The starting design was a 90-residue minibinder with three helices, modelled against a ketosteroid isomerase homolog from Pseudomonadota.

Target sequence: MRSEQISRVEALCRNYLSALEGGDLEALLANFTDDAVAISPISGRQPARDFYTYVMRITSARKTVLRDIFIGVSDPTRAAVHFSYTRTVGSGEPATIEGVDVFELTEDCRRIASVTIIYDTAPVRADFAGPTSDRTG

Starting binder: MREEAKRVLRDVRQALGWIAELLANPPHPELERGYLSYMDYLEFLEESISKAVEALDRGEPLAPGRLSFESILRKARDVKKRATRILAFI

This is the structural model for those sequences.
């Protein structure tokens, strides 16, 4: 594994988190290929441009805390970043996800071709039972 | 009351728009039904609040209904809060 590749992957992961925290859509997408995909356990598979455009529009007060970066031992085009991500949607409460984003990189390790977002969905699964129509004041 | 109702109405409409946009690129089928049920209930609340705001803007009294307007606003705030939570986990 070449040390130049390791340095590129680390820089890429840090740039990704920085742009995500800052809500800087163009800086974020600069880390991705034009046809990159994002895979979320809730919203499924879609173009990364569409996914992050939507997420950046609806969220505010973003904060990331990097835990660590992982690079594939036998395949340096595979990387992962473990971090916590706090954000707010509209006038809602801040929500924090502890998760791992798993990247498939381009062969030169300069851009992300695919991100798979992994986190525990159990806290929100009950909310998908729907709103309570029987609540009264 | 009128200004709070207008603020709640804007928040409800915003949540509706975000859910509608998400559903245009469909989520997992298990979760799609959940988003649809939020959208249906928020649409009901939006209509109820919109009619009340129109009446208040014209200086007219609020029409009596099965639920008080205060109860409708409380439901709208609660449902919108839960909607923004599920949107935060996409």
């Amino acid at each position: 594994m070449r040390s130049e590749q390791i340095s590129r992957v680390e820089a890429l992961c840090r740039n990704y988190l920085s742009a995500l925290e800052g809500g800087d859509l163009e800086a974020l997408l600069a880390n991705f290929t034009d046809d990159a995909v994002a895979i979320s356990p809730i919203s499924g598979r879609q173009p990364a441009r569409d996914f992050y455009t939507y997420v950046m529009r609806i969220t505010s007060a973003r904060k990331t805390v990097l835990r660590d970066i992982f690079i594939g031992v036998s395949d340096p085009t595979r990387a992962a970043v473990h971090f916590s991500y706090t954000r707010t949607v509209g006038s809602g409460e801040p929500a924090t996800i502890e998760g791992v984003d798993v990247f498939e990189l381009t062969e030169d390790c300069r851009r992300i071709a695919s991100v798979t977002i992994i986190y525990d969905t159990a806290p929100v699964r009950a909310d998908f039972a729907g709103p309570t129509s029987d609540r009264t004041g | 009351m009128r200004e709070e109702a207008k603020r709640v109405l804007r928040d409800v409409r915003q949540a509706l728009g975000w859910i509608a946009e998400l559903l245009a690129n469909p989520p997992h089928p298990e979760l799609e039904r959940g988003y649809l049920s939020y959208m249906d209930y928020l649409e009901f609340l939006e209509e109820s609040i919109s009619k009340a705001v129109e009446a208040l803007d014209r200086g007219e009294p609020l029409a009596p209904g099965r639920l008080s307007f205060e109860s409708i606003l409380r439901k709208a705030r609660d449902v919108k809060k839960r909607a923004t939570r599920i949107l935060a986990f996409i």

Helix 1 set W18, E21 and L22 against the target helix bearing Y54, R57 and I58. Helix 2 brought L31 and Y35 to target F128, and Y38 and Y41 to the loop around target P131. Helix 3 ran from that loop past target D127 and ended with binder F89 among target I97, Y119 and V124.

All structures and all gains or losses in binding described here were computed, and none was checked by experiment. Each variant was made from the best design so far, the incumbent, and compared with it. Replacements always refer to the binder.

F44W gave a predicted gain and became the incumbent. In helix 2, F44 had made no lasting contact, whereas the tryptophan lay against target R135, a pairing that suits an aromatic ring and a flat, charged guanidinium group. Binder Y41 and K75 also picked up contacts along target S133 to R135, although binder R82 lost a hydrogen bond. Closer engagement of this loop may explain the result.

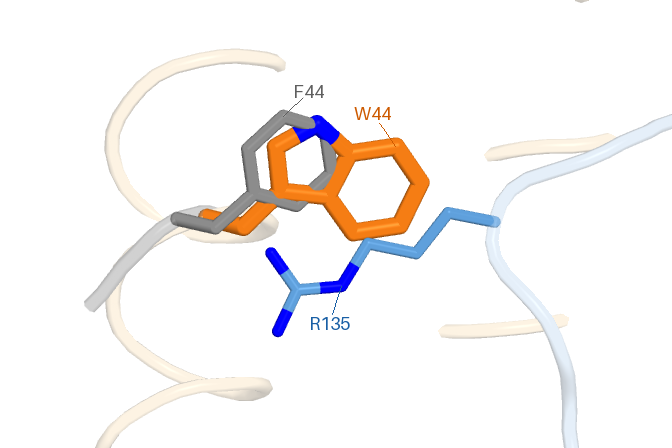
F44W beside target R135, with the old side chain in gray, the new one in orange and target residues in blue. In every panel, a dashed line is a polar contact in that particular model; the description keeps to bonds found in a majority of the models.

H28L/F69L/R82K raised predicted affinity, and all three replacements were carried forward. Loop residue 28 went from grazing target I42 to grazing both P41 and I42, and position 69 in helix 3 had no stable contact in either form. In the same helix, K82 only brushed target D127 and T132, where R82 had hydrogen-bonded to T132. These contacts do not explain the gain, and no single replacement can be credited.

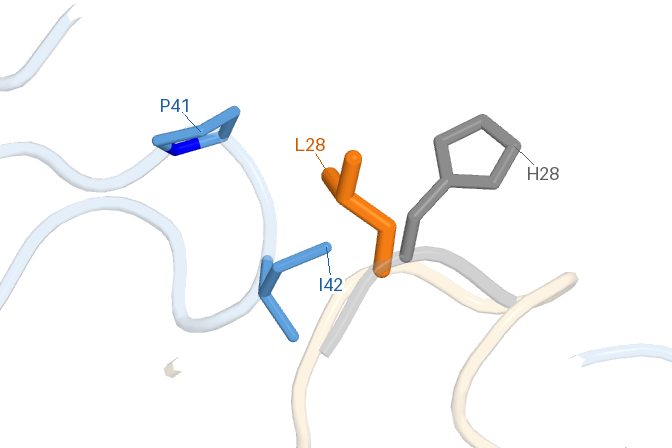
H28L near target P41 and I42.

With K75Y, predicted affinity was lower. The helix 3 lysine had formed a salt bridge with target D134 and a hydrogen bond to its backbone, while the tyrosine merely skimmed S133 and D134. Binder Y41 lost its own bond to D134 as well. The acidic side chain probably needed a positive partner.

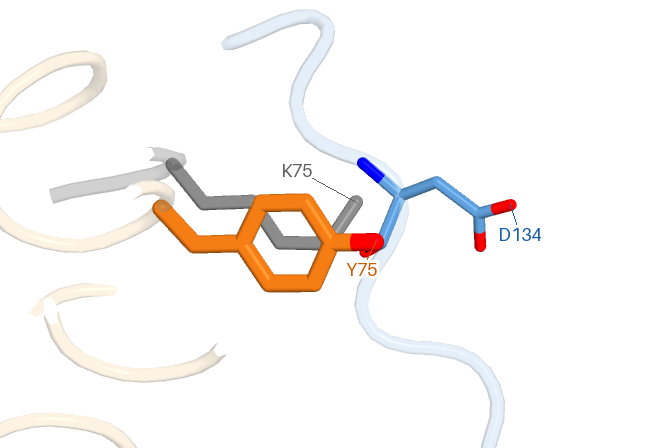
K75Y next to target D134.

Y38M produced a predicted loss. From helix 2, the tyrosine had rested against target D127, G130 and P131 and hydrogen-bonded to the D127 backbone. Methionine, with neither ring nor hydroxyl, made only a glancing contact with T132. Binder Y41 and V79 also came away from target P131, suggesting that Y38 helped seat the loop for its neighbors.

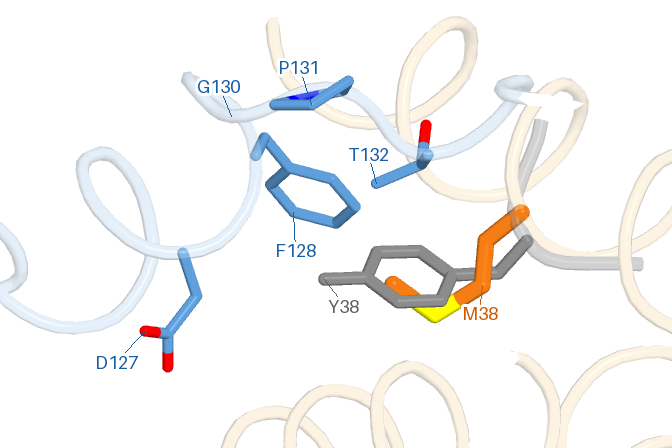
Y38M with target D127, F128 and G130 to T132.

L22V left predicted affinity about the same, and the incumbent stayed. Both side chains reached target Y54 from helix 1, so the smaller hydrophobic residue apparently sufficed.

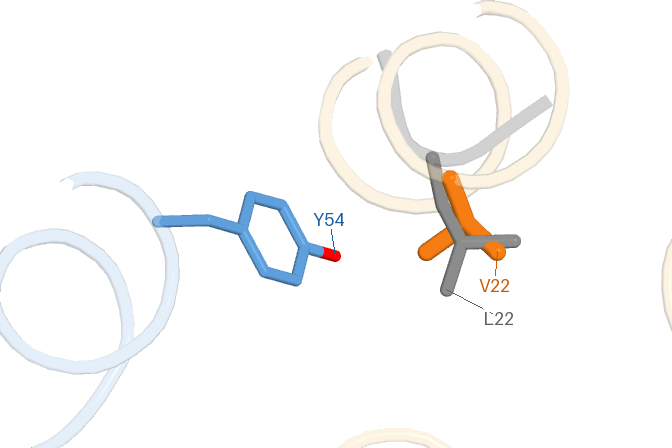
L22V against target Y54.

For F89I, the prediction was a loss. Near the end of helix 3, the phenylalanine had nestled among target I97, Y119 and V124, with a backbone hydrogen bond to Y119. Isoleucine still touched Y119 and V124, but traded I97 for I42 and lost the bond. Binder W18 and E21 also lost contacts with target Y54. The shorter, branched side chain probably filled this hydrophobic site less well.

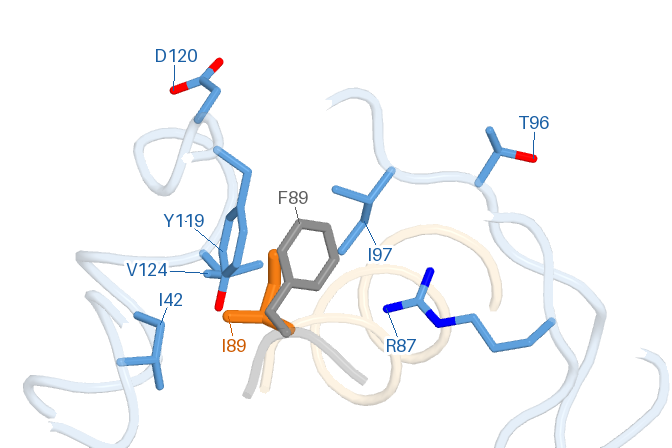
F89I among target residues including I42, I97, Y119 and V124.

W18M lowered predicted affinity. The helix 1 tryptophan had covered target I58, V89 and G90. Methionine kept the first two and the backbone hydrogen bond to Y54, but no longer reached G90. A thin, flexible chain may cover this nonpolar patch less effectively than a ring.

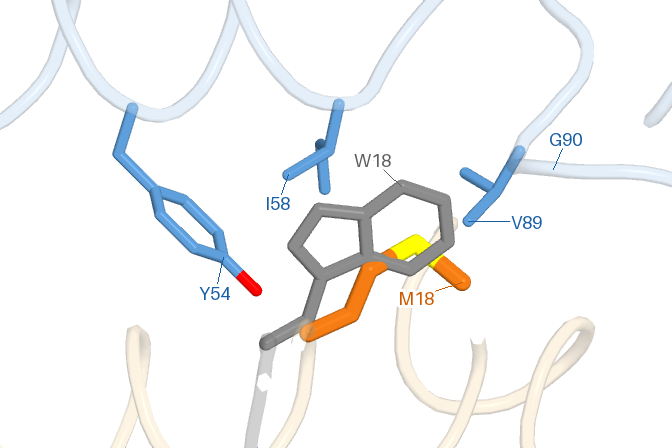
W18M with target Y54, I58, V89 and G90.

Y41H made little predicted difference and was not kept. The helix 2 tyrosine had touched target P131, S133 and R135 and hydrogen-bonded to the D134 backbone. Histidine retained only P131, which suggests that the longer reach added little.

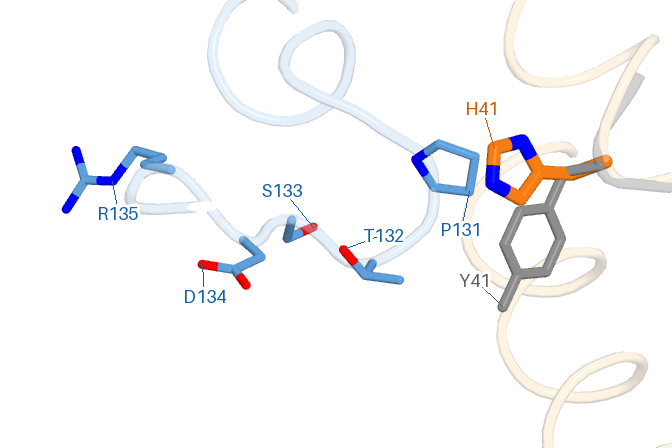
Y41H along target P131 to R135.

P27Y came with a predicted loss. The proline, in the loop after helix 1, had sat at the fringe of target I42 and S43, while tyrosine leaned on Q46 and P47. The added contact does not explain a loss, though removing proline may have loosened the binder's loop.

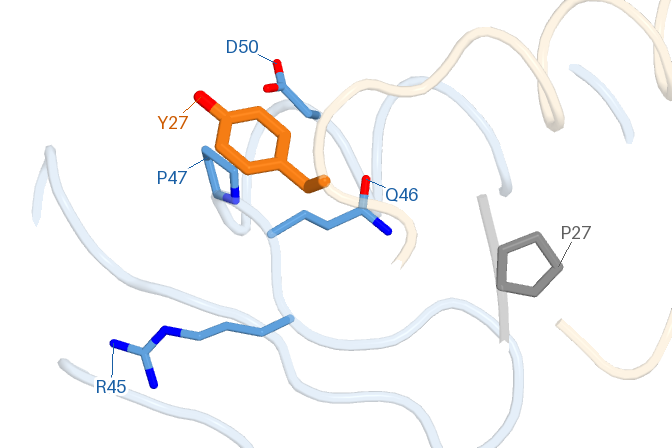
P27Y near target R45, Q46, P47 and D50, with the old binder overlaid on the new pose.

Predicted affinity was higher with A15L, which became the incumbent. Neither residue at this helix 1 position held a contact with the target, although binder I86 now reached target V124. The effect was presumably indirect, perhaps through tighter packing of the binder's own helices.

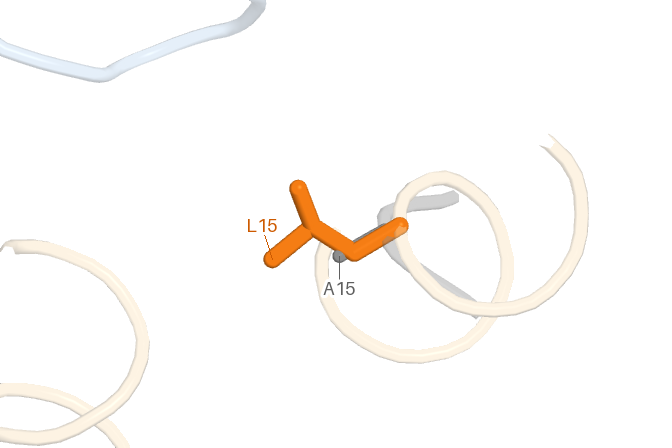
A15L, with no target residue near enough to be drawn.

E30K was predicted to be neutral and was set aside. The helix 2 glutamate had only just reached target R125, and lysine made no lasting contact. Tolerance of a charge reversal suggests that this marginal pairing mattered little.

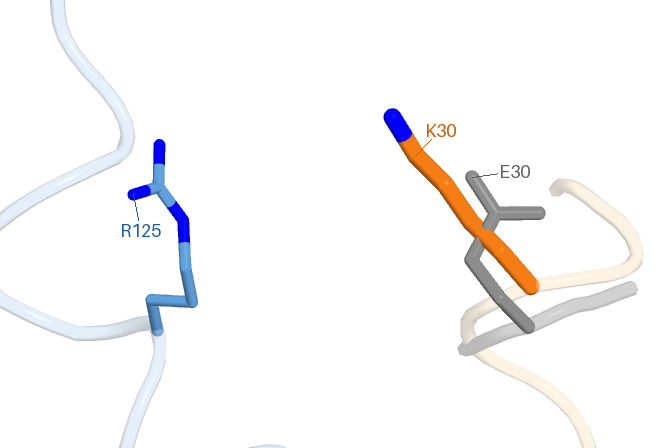
E30K near target R125.

Y35R resulted in a predicted loss. The helix 2 tyrosine had lain against target I42 and F128, and arginine held neither. A charged side chain was probably a poor match for this hydrophobic pair, and new contacts from binder L67, F89 and I90 did not compensate.

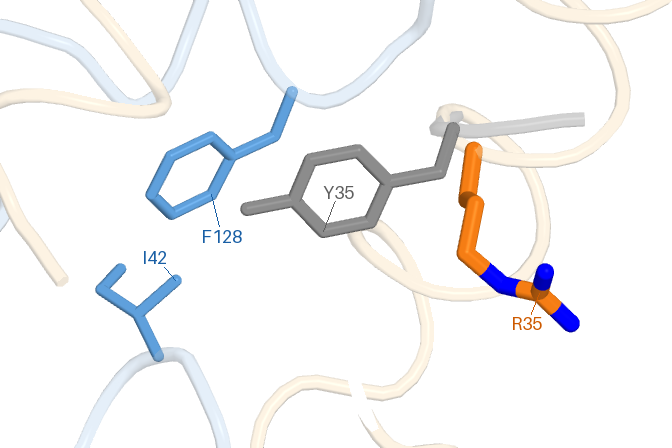
Y35R beside target I42 and F128.

T84E brought no clear change in predicted affinity, so threonine stayed. In helix 3, glutamate kept the contacts with target V89 and G92 and added hydrogen bonds to the backbone of S91 and G92. The cost of stripping water from a carboxylate may have offset those bonds, as may contacts lost by binder Y35 and K82.

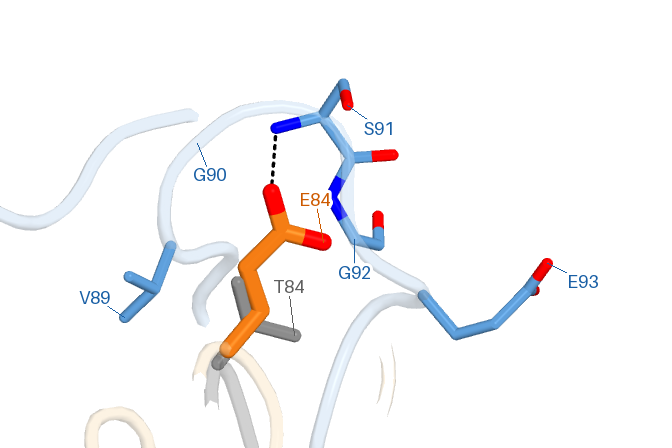
T84E along target V89 to E93.

L56M had no appreciable predicted effect and was dropped. This conservative replacement in helix 2 made no sustained contact with the target before or after.

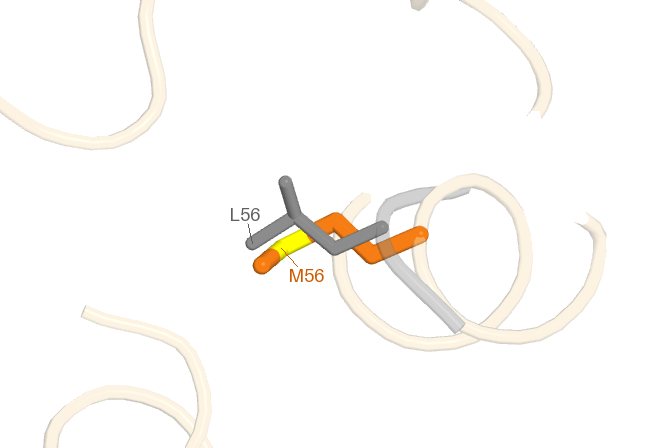
L56M, with no target residue within drawing range.

With W18F, predicted affinity held roughly level, and the incumbent kept its tryptophan. Phenylalanine preserved the contacts with target I58 and V89 and the backbone bond to Y54. It gave up G90 just as methionine had, so that contact alone could not explain the predicted loss with W18M. An aromatic ring seemed to be what mattered.

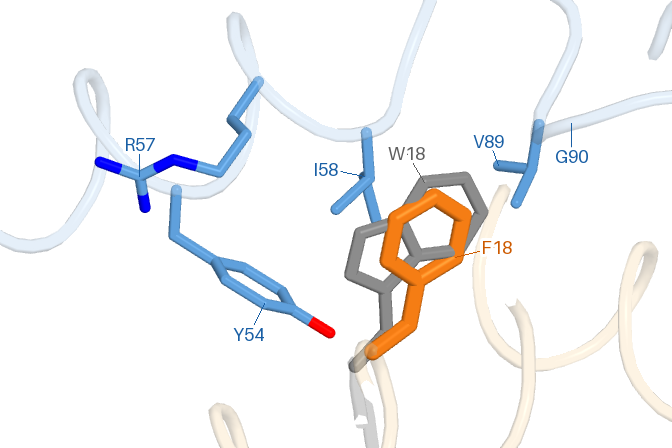
W18F with target Y54, R57, I58, V89 and G90.

L62I was about even with the incumbent in predicted affinity and was not adopted. Neither residue at this loop position engaged the target, and the small contact shifts elsewhere had no evident consequence.

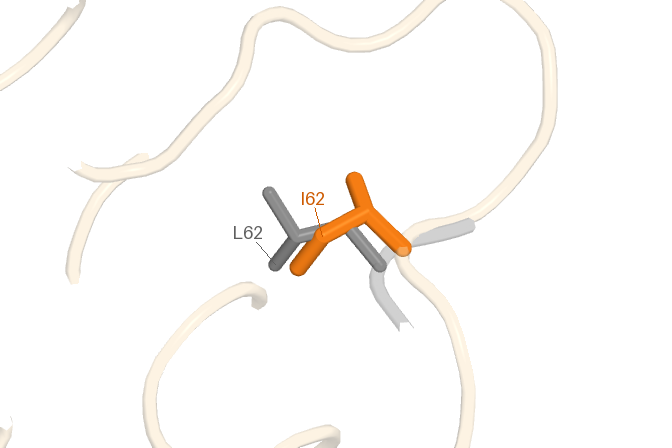
L62I, with no target residue close enough to show.

K75Q led to lower predicted affinity. Glutamine kept the hydrogen bond to the backbone of target D134, but lost the one to T136 and the salt bridge with D134. Binder Y41 again let go of D134. Since both uncharged replacements gave predicted losses, the lysine's positive charge was the likeliest reason to keep it.

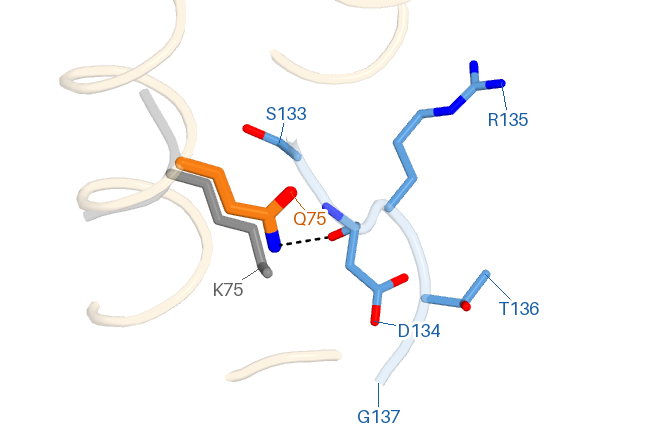
K75Q along target S133 to G137.

L31Y yielded a predicted gain and took over as the incumbent. Like the leucine, the helix 2 tyrosine sat against target I42 and F128, and its broader ring may have covered them more fully. Binder L28 and L67 gained contacts with target G44 and G137, respectively. Binder Y41 shifted from target S133 and D134 toward T132, and binder K82 lost a hydrogen bond to T132.

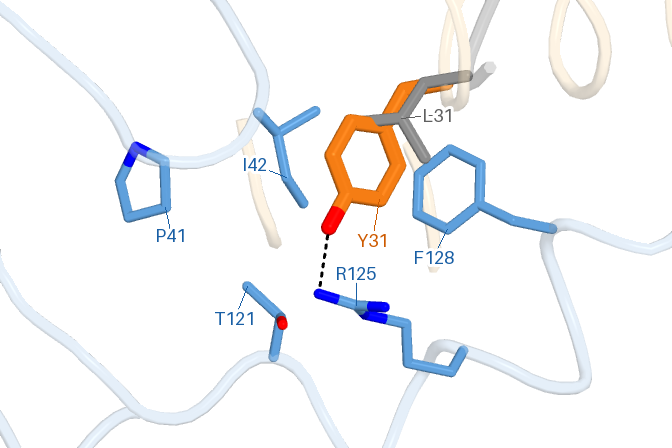
L31Y among target P41, I42, T121, R125 and F128.

The reversion W44F left predicted affinity essentially unchanged, and tryptophan was retained. Phenylalanine now lay against target R135 too, as it had not in the starting design. In this background either ring apparently served, so the earlier predicted gain did not establish a lasting need for tryptophan.

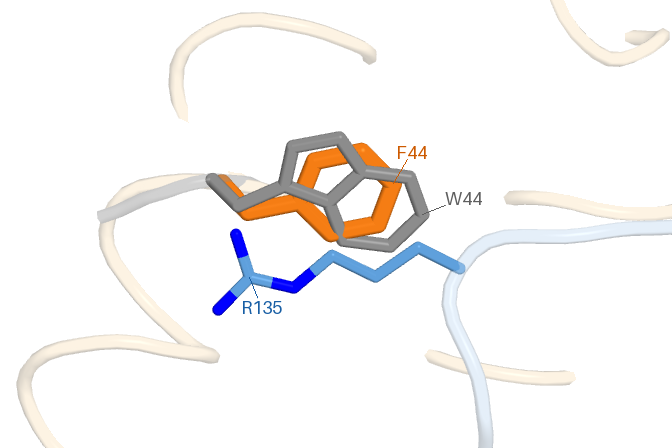
W44F beside target R135.

The best design overall carried A15L/H28L/L31Y/F44W/F69L/R82K. Its predicted affinity was far higher than that of the start, and its interface was modelled with confidence.

Final binder: MREEAKRVLRDVRQLLGWIAELLANPPLPEYERGYLSYMDYLEWLEESISKAVEALDRGEPLAPGRLSLESILRKARDVKKKATRILAFI

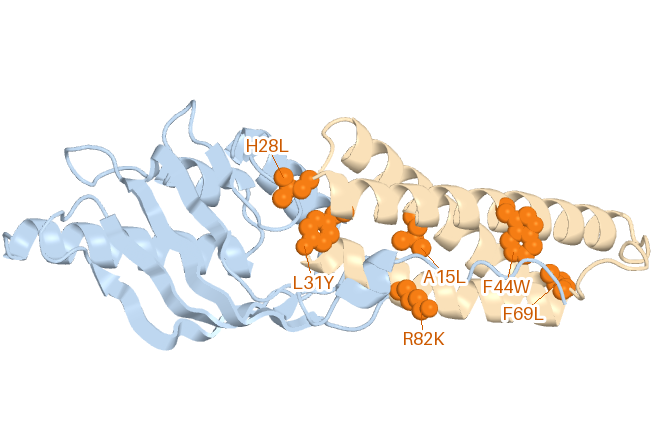
The final complex, with the target in pale blue, the binder in pale orange and side chains that differ from the start as orange spheres.

The predictions favored aromatic side chains on this target's nonpolar patches. These were tryptophan or phenylalanine at binder 18 for target I58 and V89, tyrosines at binder 31 and 35 for target I42 and F128, and phenylalanine at binder 89 for target I97, Y119 and V124. Along the target's C-terminal stretch, they favored Y38 against D127 to P131, either tested ring at binder 44 against R135, and a positive charge at binder 75 for D134. Away from direct contact, leucine was preferred to alanine at binder 15, while positions 22, 30, 41, 56, 62 and 84 tolerated the replacements tried.

The predictions argued against exchanging the rings at binder 18, 38 or 89 for nonaromatic side chains, putting arginine at 35, removing the charge at 75, or replacing P27 with tyrosine. Extra contacts or hydrogen bonds alone were no assurance of a predicted gain.